# Side-chain replacements in a minibinder for a bacterial nitroreductase domain-containing protein

Target, a bacterial nitroreductase domain-containing protein: MEQVIQRRGSTRKFARSPITLAQLSTMLDRATRGVPADFLDPPGAQLNDLYLIIHAVEGLSPGAYVYDRSRGVLECLKQGNFRADAGYLGLEQELPADAAVNVFFLADLRPILQRFGNRGYRAVQLESGILGGKLYLAAYALGLGATGLTFFDDEVTRFFSPHAEGQSAIFLVALGHSTKHQPR

Starting binder: SEEIEDMVDFFYYNLSKLDDKEDRKILYKAYMEILREAIEITNDEEDKKELEEVLEEMVREFEEENQ

Backbone model:
């Protein structure tokens, strides 16, 4: 080993190089496919919506998007360079600003609680944890990095509004090419 | 590997948010399946060994919690 910078734990940096649209589509499809909410009646409910800030995906304009889980398509909400906004939303961190994509999980808790009672909130948390895990797996399979991050709850909803109005932010996963760190 | 460590950290973060025993059981089972799939698709022997170790630990924890 030449010069070694000691590394412990998780991914600390993303390269700003783009991912492909095929890679993004694969990750979103694999994460959302076959996630039955069989702990609900009826089974198969989709409780979390996926909102994205896209920074660097070949074939897509940078901007804010929502993923339509039923049709498997991305819908553009607004175009723009939102790297600074992403950094702010992720509690002023560089990771979400440097990622290729930020995936925010949001849920409209009011109708969910109205239909399912207190179990609805727990189901949202459970679904988001499973979706996130499948997203991590899909990124791993493609040789990409995935990092879960904290965020400013209400600011996330505001950023994606009016489309996201009334929804609560549940999770944030940043996706992109990892930069390598020593010791290698 | 860094990616495996991130996956594991994300699991425990999500597990820490669940108080209900049945919810926790469901999350364990889902992630054991995720890890089994990761083991099947990886071509890196060091990663495979690491994933198998994580899966063994997760199975052990699951069994202890659900005695």
């Amino acid at each position: 080993m030449e010069q070694v910078i000691q590394r412990r734990g998780s991914t600390r940096k993303f390269a700003r190089s783009p991912i492909t649209l095929a890679q993004l589509s694969t990750m979103l499809d694999r994460a959302t496919r076959g996630v039955p909410a069989d702990f609900l009646d009826p089974p198969g409910a989709q409780l979390n919506d996926l909102y994205l800030i896209i920074h660097a995906v070949e074939g897509l304009s940078p901007g804010a998007y929502v993923y339509d889980r039923s049709r498997g398509v991305l819908e553009c909400l607004k175009q723009g360079n939102f790297r600074a906004d992403a950094g702010y939303l992720g509690l002023e961190q560089e990771l979400p600003a440097d990622a290729a994509v930020n995936v925010f999980f949001l849920a409209d808790l009011r109708p969910i609680l109205q239909r399912f009672g207190n179990r609805g909130y727990r189901a949202v948390q459970l679904e988001s944890g499973i979706l996130g895990g499948k997203l991590y797996l899909a990124a791993y399979a493609l040789g990409l990095g995935a990092t879960g991050l904290t965020f400013f709850d209400d600011e996330v909803t505001r950023f994606f509004s009016p489309h996201a109005e009334g929804q609560s932010a549940i999770f944030l996963v940043a996706l992109g090419h990892s930069t390598k760190h020593q010791p290698r | 590997s860094e990616e495996i460590e991130d996956m594991v950290d994300f699991f425990y973060y999500n597990l820490s948010k669940l108080d209900d025993k049945e919810d926790r059981k469901i999350l364990y089972k889902a992630y054991m399946e995720i890890l089994r799939e990761a083991i099947e698709i990886t071509n890196d022997e060091e990663d495979k060994k690491e994933l198998e170790e994580v899966l063994e630990e997760m199975v052990r924890e699951f069994e202890e919690e659900n005695q």

Nothing here is measured in a lab: every structure and outcome is a computer prediction.

## Design 1: Glu2His and Asp47Trp

In the Glu2His/Asp47Trp variant, the predicted interaction is far weaker than for the starting binder, which remains the running best. His2, in the binder's first helix, gains a hydrogen bond to target Arg12. In the third helix, Trp47 only grazes target Tyr140, as aspartate does. The binder shifts, and its Met7 and Glu37 lose their packing on target Tyr140 and Leu137. Neither replacement can be blamed alone.

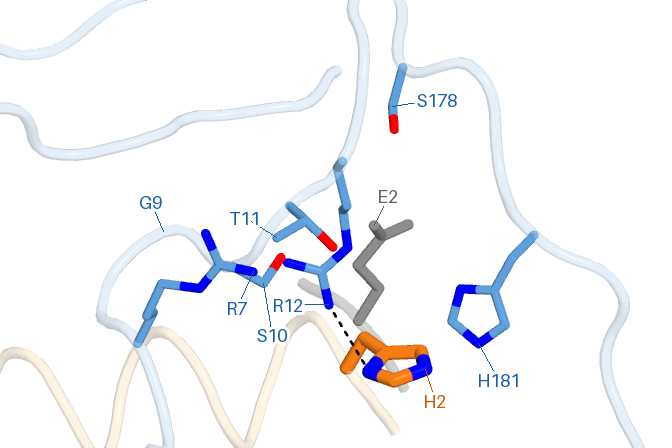
Glu2His near target Arg7, Ser10, Arg12 and His181, with the old side chain gray, the new one orange and target residues blue. In every panel, a dashed line is a polar contact in that particular model; a bond that most other predictions lack is treated as absent in the text.

## Design 2: Tyr13Trp and Ile26Thr

The Tyr13Trp/Ile26Thr form is predicted to grip about as tightly as the running best, and is not kept. Trp13 rests on target Phe171 just as tyrosine does. In the second helix, the smaller, more polar Thr26 keeps target Leu126 but gives up target Phe39, a contact that appears dispensable.

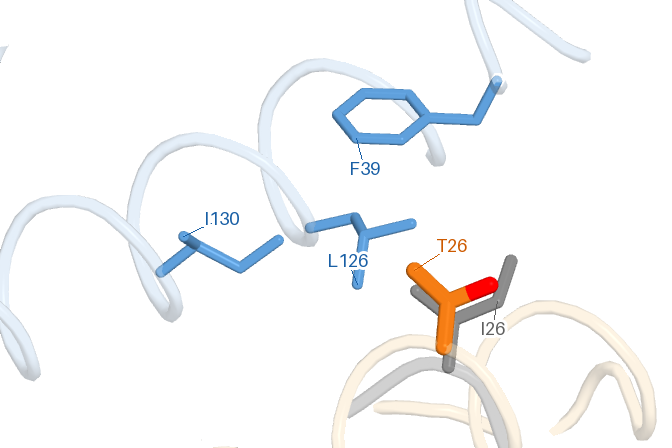
Ile26Thr with target Phe39, Leu126 and Ile130.

## Design 3: Glu2Lys and Asp23His

For predicted binding, Glu2Lys with Asp23His makes little difference, so the running best stays. Lys2 settles against target Thr11. His23, in the second helix, still touches target Leu126 but loses aspartate's salt bridge to target Arg122. Binder Asp20 loses its bridge too, but neighboring Asp19 forms one, which may compensate.

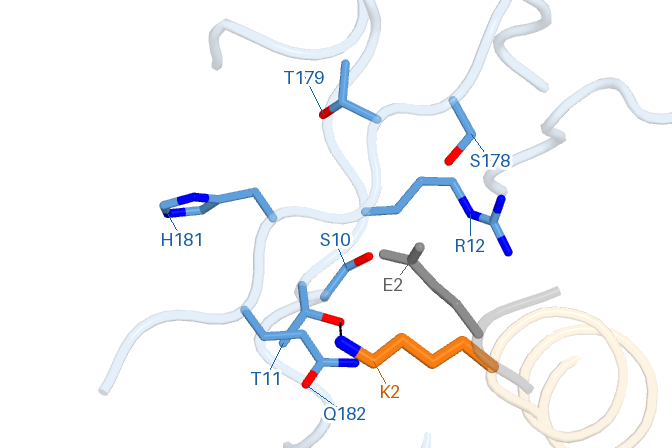
Glu2Lys near target Ser10, Thr11 and Arg12.

## Design 4: Glu5Asp and Ile41Lys

Should the binder carry Glu5Asp and Ile41Lys, its affinity is expected to fall, so neither is kept. Position 5 makes no lasting target contact either way. Ile41, late in the second helix, packs on target Ala141, whereas lysine loses that contact and brings positive charge near target Arg30. Lost packing and repulsion are the likely costs.

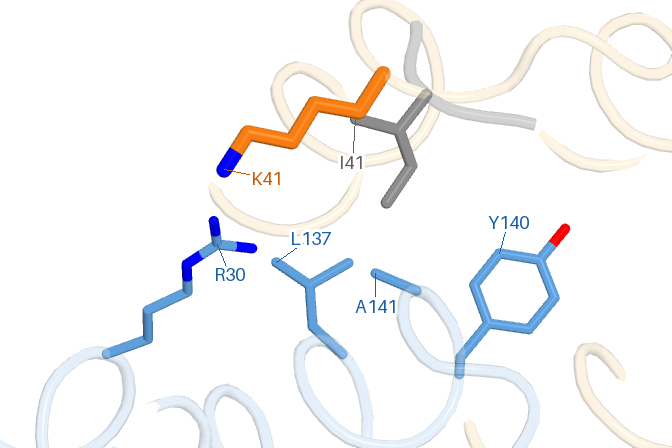
Ile41Lys with target Arg30, Tyr140 and Ala141.

## Design 5: Ala30Arg and Ala38Glu

In the Ala30Arg/Ala38Glu variant, the modelled interaction is much weaker, and the pair is dropped. Both sites are in the second helix. The new arginine keeps alanine's contact with target Ile130, hydrogen-bonds to the target Val35 backbone and pairs with target Asp38, but also approaches the like-charged target Lys134. Binder Glu38 forms a salt bridge with target Arg30.

Meanwhile, binder Asp23 and Ile34 come away from target Leu126 and Gly133. Long charged side chains may disturb the close fit that the alanines allow.

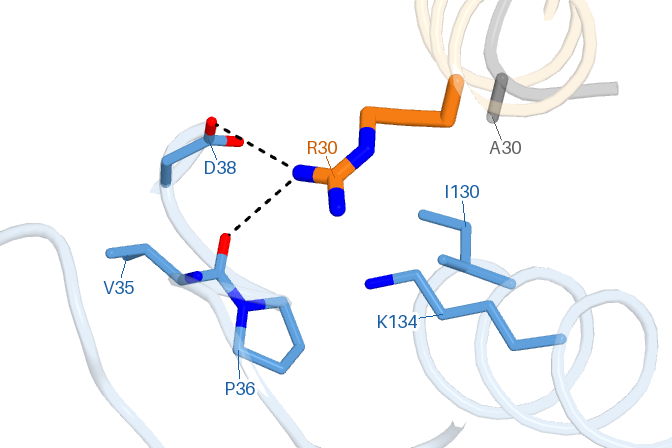
Ala30Arg among target Val35, Asp38, Ile130 and Lys134.

## Design 6: Met7Val and Ile41Phe

The Met7Val/Ile41Phe form is predicted to grip less tightly, leaving the running best unchanged. Met7, in the first helix, lies against target Tyr136 and Tyr140; the shorter valine trades Tyr140 for Leu137. Phe41 loses target Ala141 without finding another steady partner, and the binder shifts. A greasy side chain alone does not seem to be enough at 41.

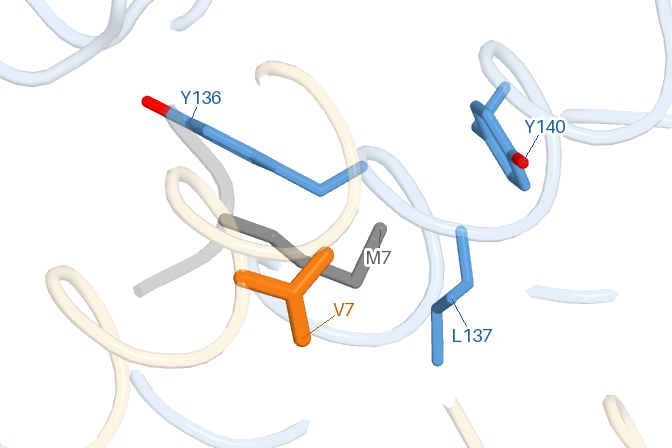
Met7Val with target Tyr136, Leu137 and Tyr140.

## Design 7: Met7Tyr and Leu51Trp

For predicted binding, Met7Tyr with Leu51Trp is very harmful, and neither is carried forward. Tyr7 leaves both target tyrosines for Gly133 and Leu137. Trp51, in the third helix, presses on target Tyr140, which leucine only brushes, and the hydrogen bond from binder Thr42 to that ring's residue disappears. The added bulk plausibly crowds this patch.

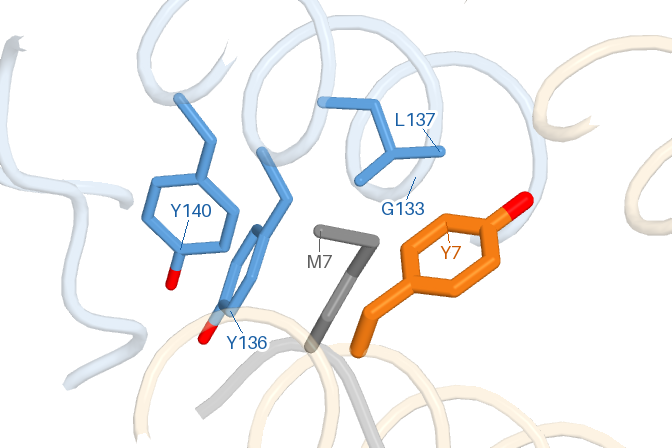
Met7Tyr with target Gly133, Tyr136, Leu137 and Tyr140.

## Design 8: Thr42Phe and Asp47Trp

Should the binder carry Thr42Phe and Asp47Trp, its computed affinity drops sharply, so the running best stands. Both new rings pack on target Tyr140, and Phe42 also reaches target Ala141. But phenylalanine, in the loop after the second helix, cannot supply threonine's hydrogen bond to Tyr140. The extra packing apparently fails to make up for what is disturbed.

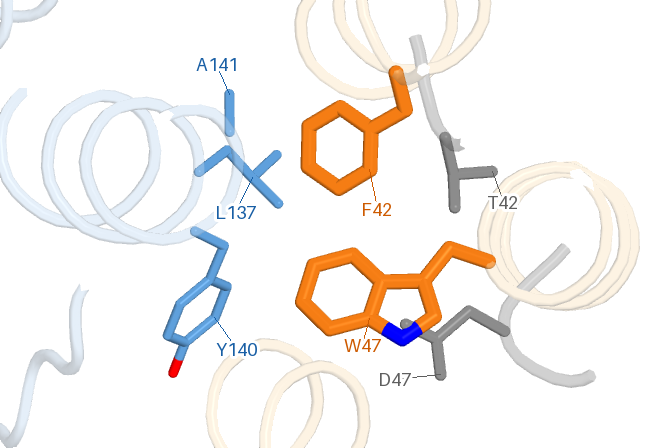
Thr42Phe and Asp47Trp with target Leu137, Tyr140 and Ala141.

## Design 9: Phe10His and Thr42Met

In the Phe10His/Thr42Met variant, the predicted interaction is greatly weakened, and the design is set aside. Phe10, in the first helix, covers target Gly132, Gly133 and Tyr136. Histidine loses Gly133, but touches target Phe171 and hydrogen-bonds to the target Gly129 backbone. Met42 packs on target Tyr140 without threonine's hydrogen bond. That loss could be responsible, as could burying a more polar ring at 10.

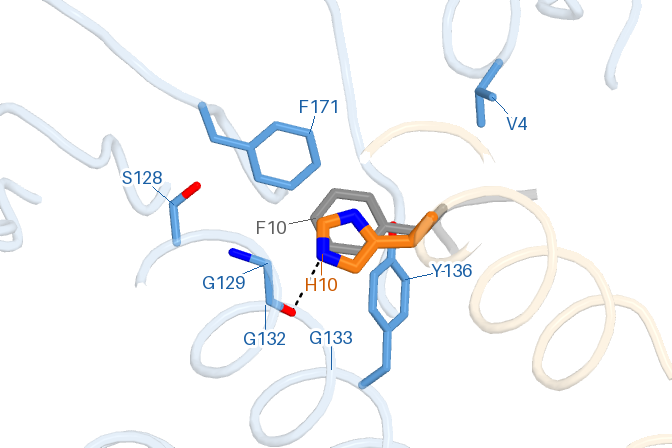
Phe10His among target Gly129, Gly132, Tyr136 and Phe171.

## Design 10: Asp23Glu and Asp47Thr

The Asp23Glu/Asp47Thr form is expected to grip less tightly and is not kept. Glu23 preserves the salt bridge to target Arg122 and the packing on target Leu126, while Thr47 still only skims target Tyr140. Binder Asp20 loses Arg122, but that also happens without penalty in design 3. The contacts do not clearly explain this decline.

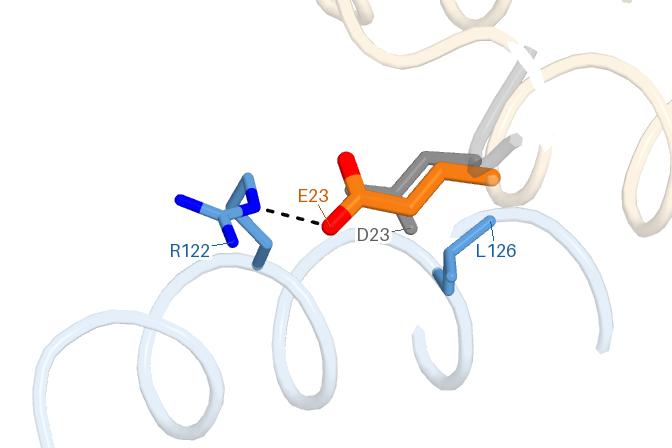
Asp23Glu with target Arg122 and Leu126.

## Design 11: Glu2Lys and Ala38Gln

For predicted binding, Glu2Lys with Ala38Gln is harmful, so the running best holds. Lys2 now sits near the positive target Arg12. Gln38 reaches onto target Tyr140, while binder Ile34 and Glu37 lose target Gly133 and Leu137. Since Glu2Lys is tolerated in design 3, suspicion leans toward the larger side chain at 38, though repulsion may contribute.

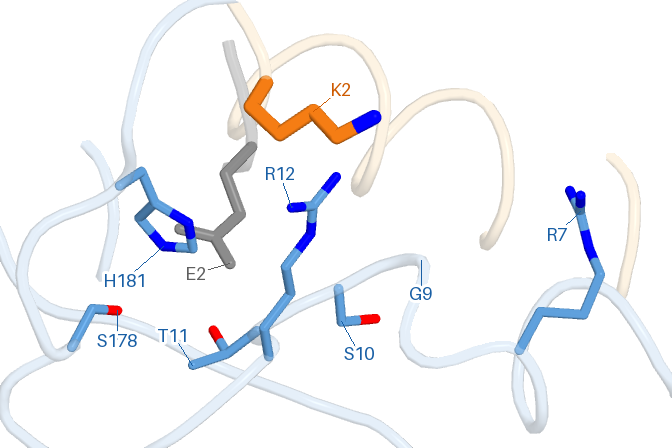
Glu2Lys near target Arg7, Ser10, Arg12 and His181.

## Design 12: Asp6Ile and Tyr13Asp

Should the binder carry Asp6Ile and Tyr13Asp, its affinity is predicted to hold roughly steady, and the running best stays. Ile6, in the first helix, keeps target Tyr136 and exchanges target Ser10 for Arg12. Asp13 gives up target Phe171 altogether. Either that aromatic contact matters little or the change at 6 offsets its loss.

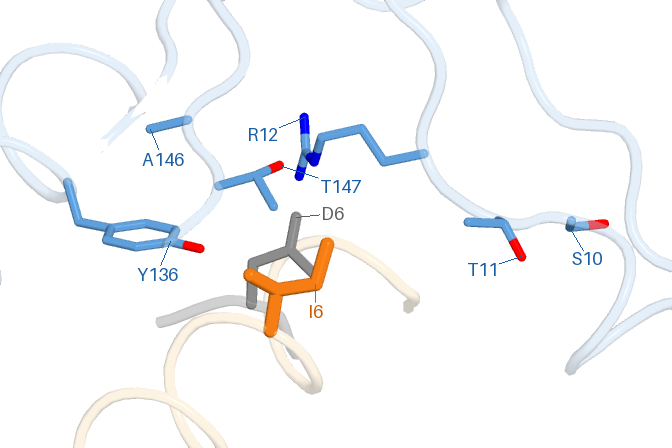
Asp6Ile with target Ser10, Arg12 and Tyr136.

## Design 13: Asp20Glu and Leu27Phe

In the Asp20Glu/Leu27Phe variant, the modelled interaction is essentially preserved, and neither replacement is adopted. Glu20, in the first connecting loop, touches target Arg122 without aspartate's salt bridge. Phe27 adds target Ile130 to leucine's contacts with Leu126 and Gly129, but nearby binder Tyr31 loses its hydrogen bond to the Gly129 backbone. Gains and losses may cancel.

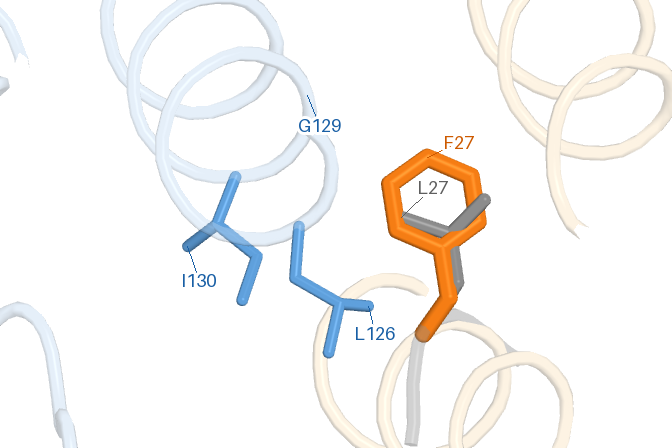
Leu27Phe with target Leu126, Gly129 and Ile130.

## Design 14: Glu37Ile and Asp47Phe

The Glu37Ile/Asp47Phe form is predicted to grip far less tightly and is discarded. Isoleucine, in the second helix, loses glutamate's salt bridge to target Arg30 and its packing on target Leu137. Phe47 packs on target Tyr140, the binder shifts, and its Met7 leaves both target tyrosines. Every design replacing Asp47 so far fares worse, although each carries another replacement too.

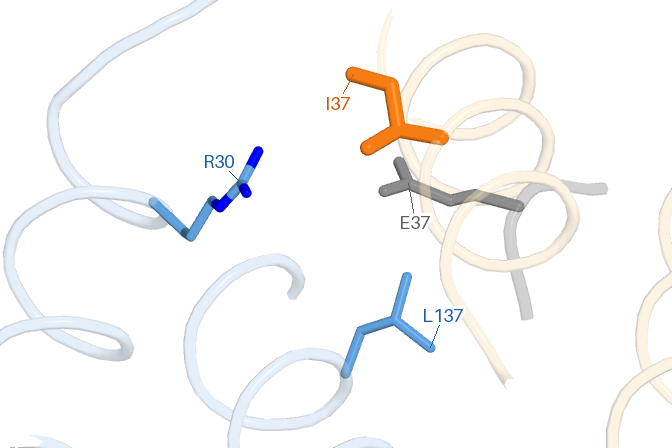
Glu37Ile with target Arg30 and Leu137.

## Design 15: Glu3Phe and Asp6Ser

For predicted binding, Glu3Phe with Asp6Ser is beneficial, and this becomes the running best. Near the start of the first helix, Glu3 packs only on target Tyr140, whereas phenylalanine nestles among target Tyr136, Ala139, Tyr140, Gly145 and Ala146. Ser6 keeps its packing on Tyr136 and adds a hydrogen bond to it.

An aromatic ring plausibly suits this largely nonpolar pocket better than a carboxylate, though the two replacements share the credit. Binder Met7 loses target Tyr140 here too, so that contact seems expendable.

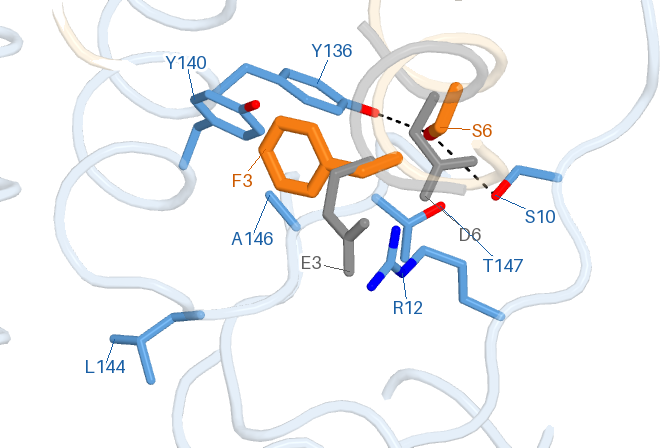
Glu3Phe and Asp6Ser with target Tyr136, Tyr140 and Ala146.

## Design 16: Asn14Ser and Thr42Glu

Should the running best also carry Asn14Ser and Thr42Glu, its affinity is expected to rise, and both are carried forward. Ser14, in the first helix, keeps target Phe171 but releases target Gly129. Glu42 retains threonine's packing and hydrogen bond with target Tyr140, a bond that phenylalanine and methionine lose.

The new contacts appear elsewhere: binder Ser6 hydrogen-bonds to the target Ala146 backbone, and binder Leu18 packs on target Gln125 and Leu126, while binder Asp47 leaves target Tyr140. The binder may be seating better, but either replacement could be responsible.

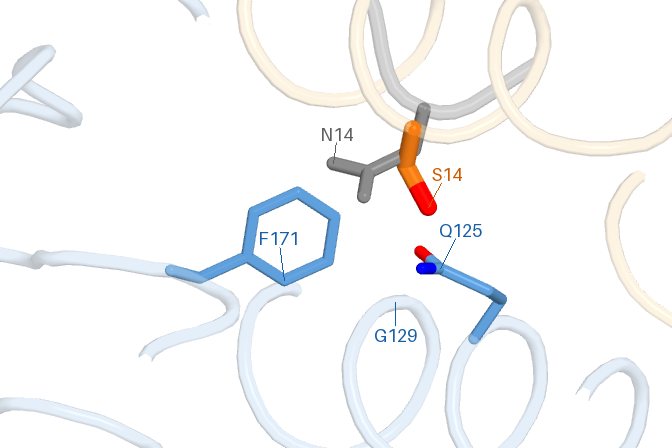
Asn14Ser with target Gln125, Gly129 and Phe171.

## Design 17: Ser1Asn and Asp20Glu

In the Ser1Asn/Asp20Glu variant, the predicted interaction is about the same, so design 16 remains the running best. The binder's first residue has no lasting target contact in either form. Glu20 packs on target Arg122, which Asp20 now only grazes, with no evident benefit.

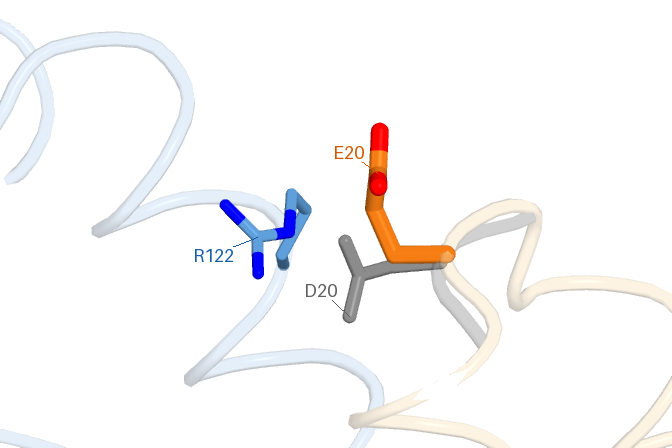
Asp20Glu beside target Arg122.

## Design 18: Asp9Asn and Asp19Ser

The Asp9Asn/Asp19Ser form is predicted to grip about as tightly, and is not kept. Neutral Asn9, in the first helix, loses aspartate's salt bridges to target Arg8 and Arg12. Loop position 19 has no steady target contact either way, while binder Asp20 regains its bridge to target Arg122. These charge pairs may be weak or may offset one another.

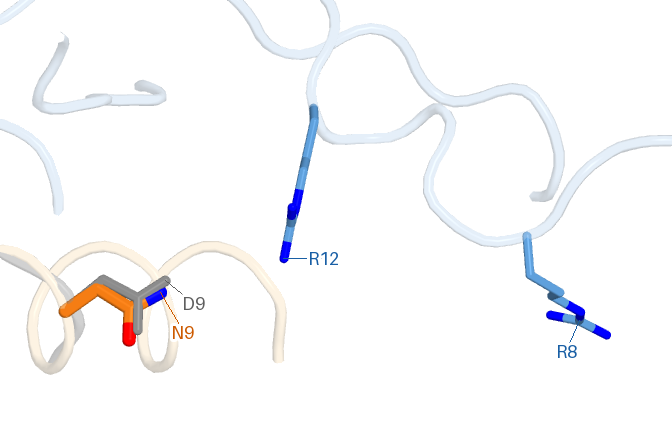
Asp9Asn with target Arg8 and Arg12.

## The overall best design

Design 16 is the overall best, predicted to bind better than the start and with a confidently modelled interface. It carries Glu3Phe, Asp6Ser, Asn14Ser and Thr42Glu.

Final binder: SEFIESMVDFFYYSLSKLDDKEDRKILYKAYMEILREAIEIENDEEDKKELEEVLEEMVREFEEENQ

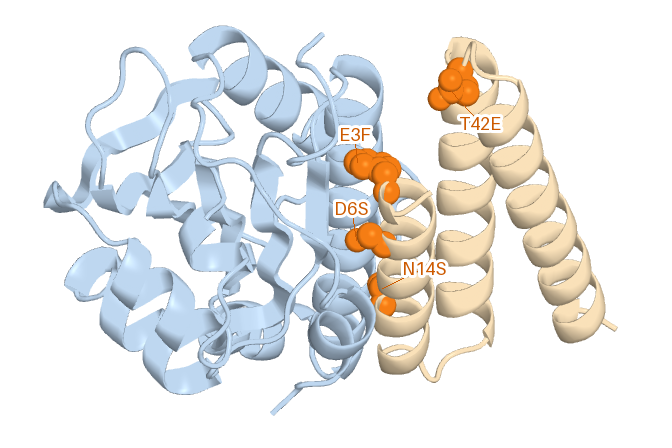
The whole final complex, with the target pale blue, the binder pale orange and side chains that differ from the start as orange spheres.

## What this target wants from a binder

The predictions favor two binder helices lying along the target helix from Arg122 to Ala141, with the caveat that every replacement is tested in a pair. On the first, they favor an aromatic ring at 3 for the pocket beside target Tyr136 and Tyr140, and a small hydrogen-bonding residue at 6. Met7 stays against target Tyr136, Phe10 covers target Gly132 and Phe171, and serine suits 14.

On the second helix, the favored pattern is nonpolar packing at 27, 34 and 41, small alanines at 30 and 38, and Glu37 against target Leu137. Binder Tyr31 hydrogen-bonds to the backbone at target Gly129 and Gly133. Position 42 appears to need a polar side chain that hydrogen-bonds to target Tyr140.

Binder positions 13, 20 and 26 look tolerant, and individual salt bridges to target Arg8, Arg12 and Arg122 seem optional. The predictions argue against large rings at binder 7, 42, 47 or 51, long side chains at 30 or 38, and positive charge near target Arg30.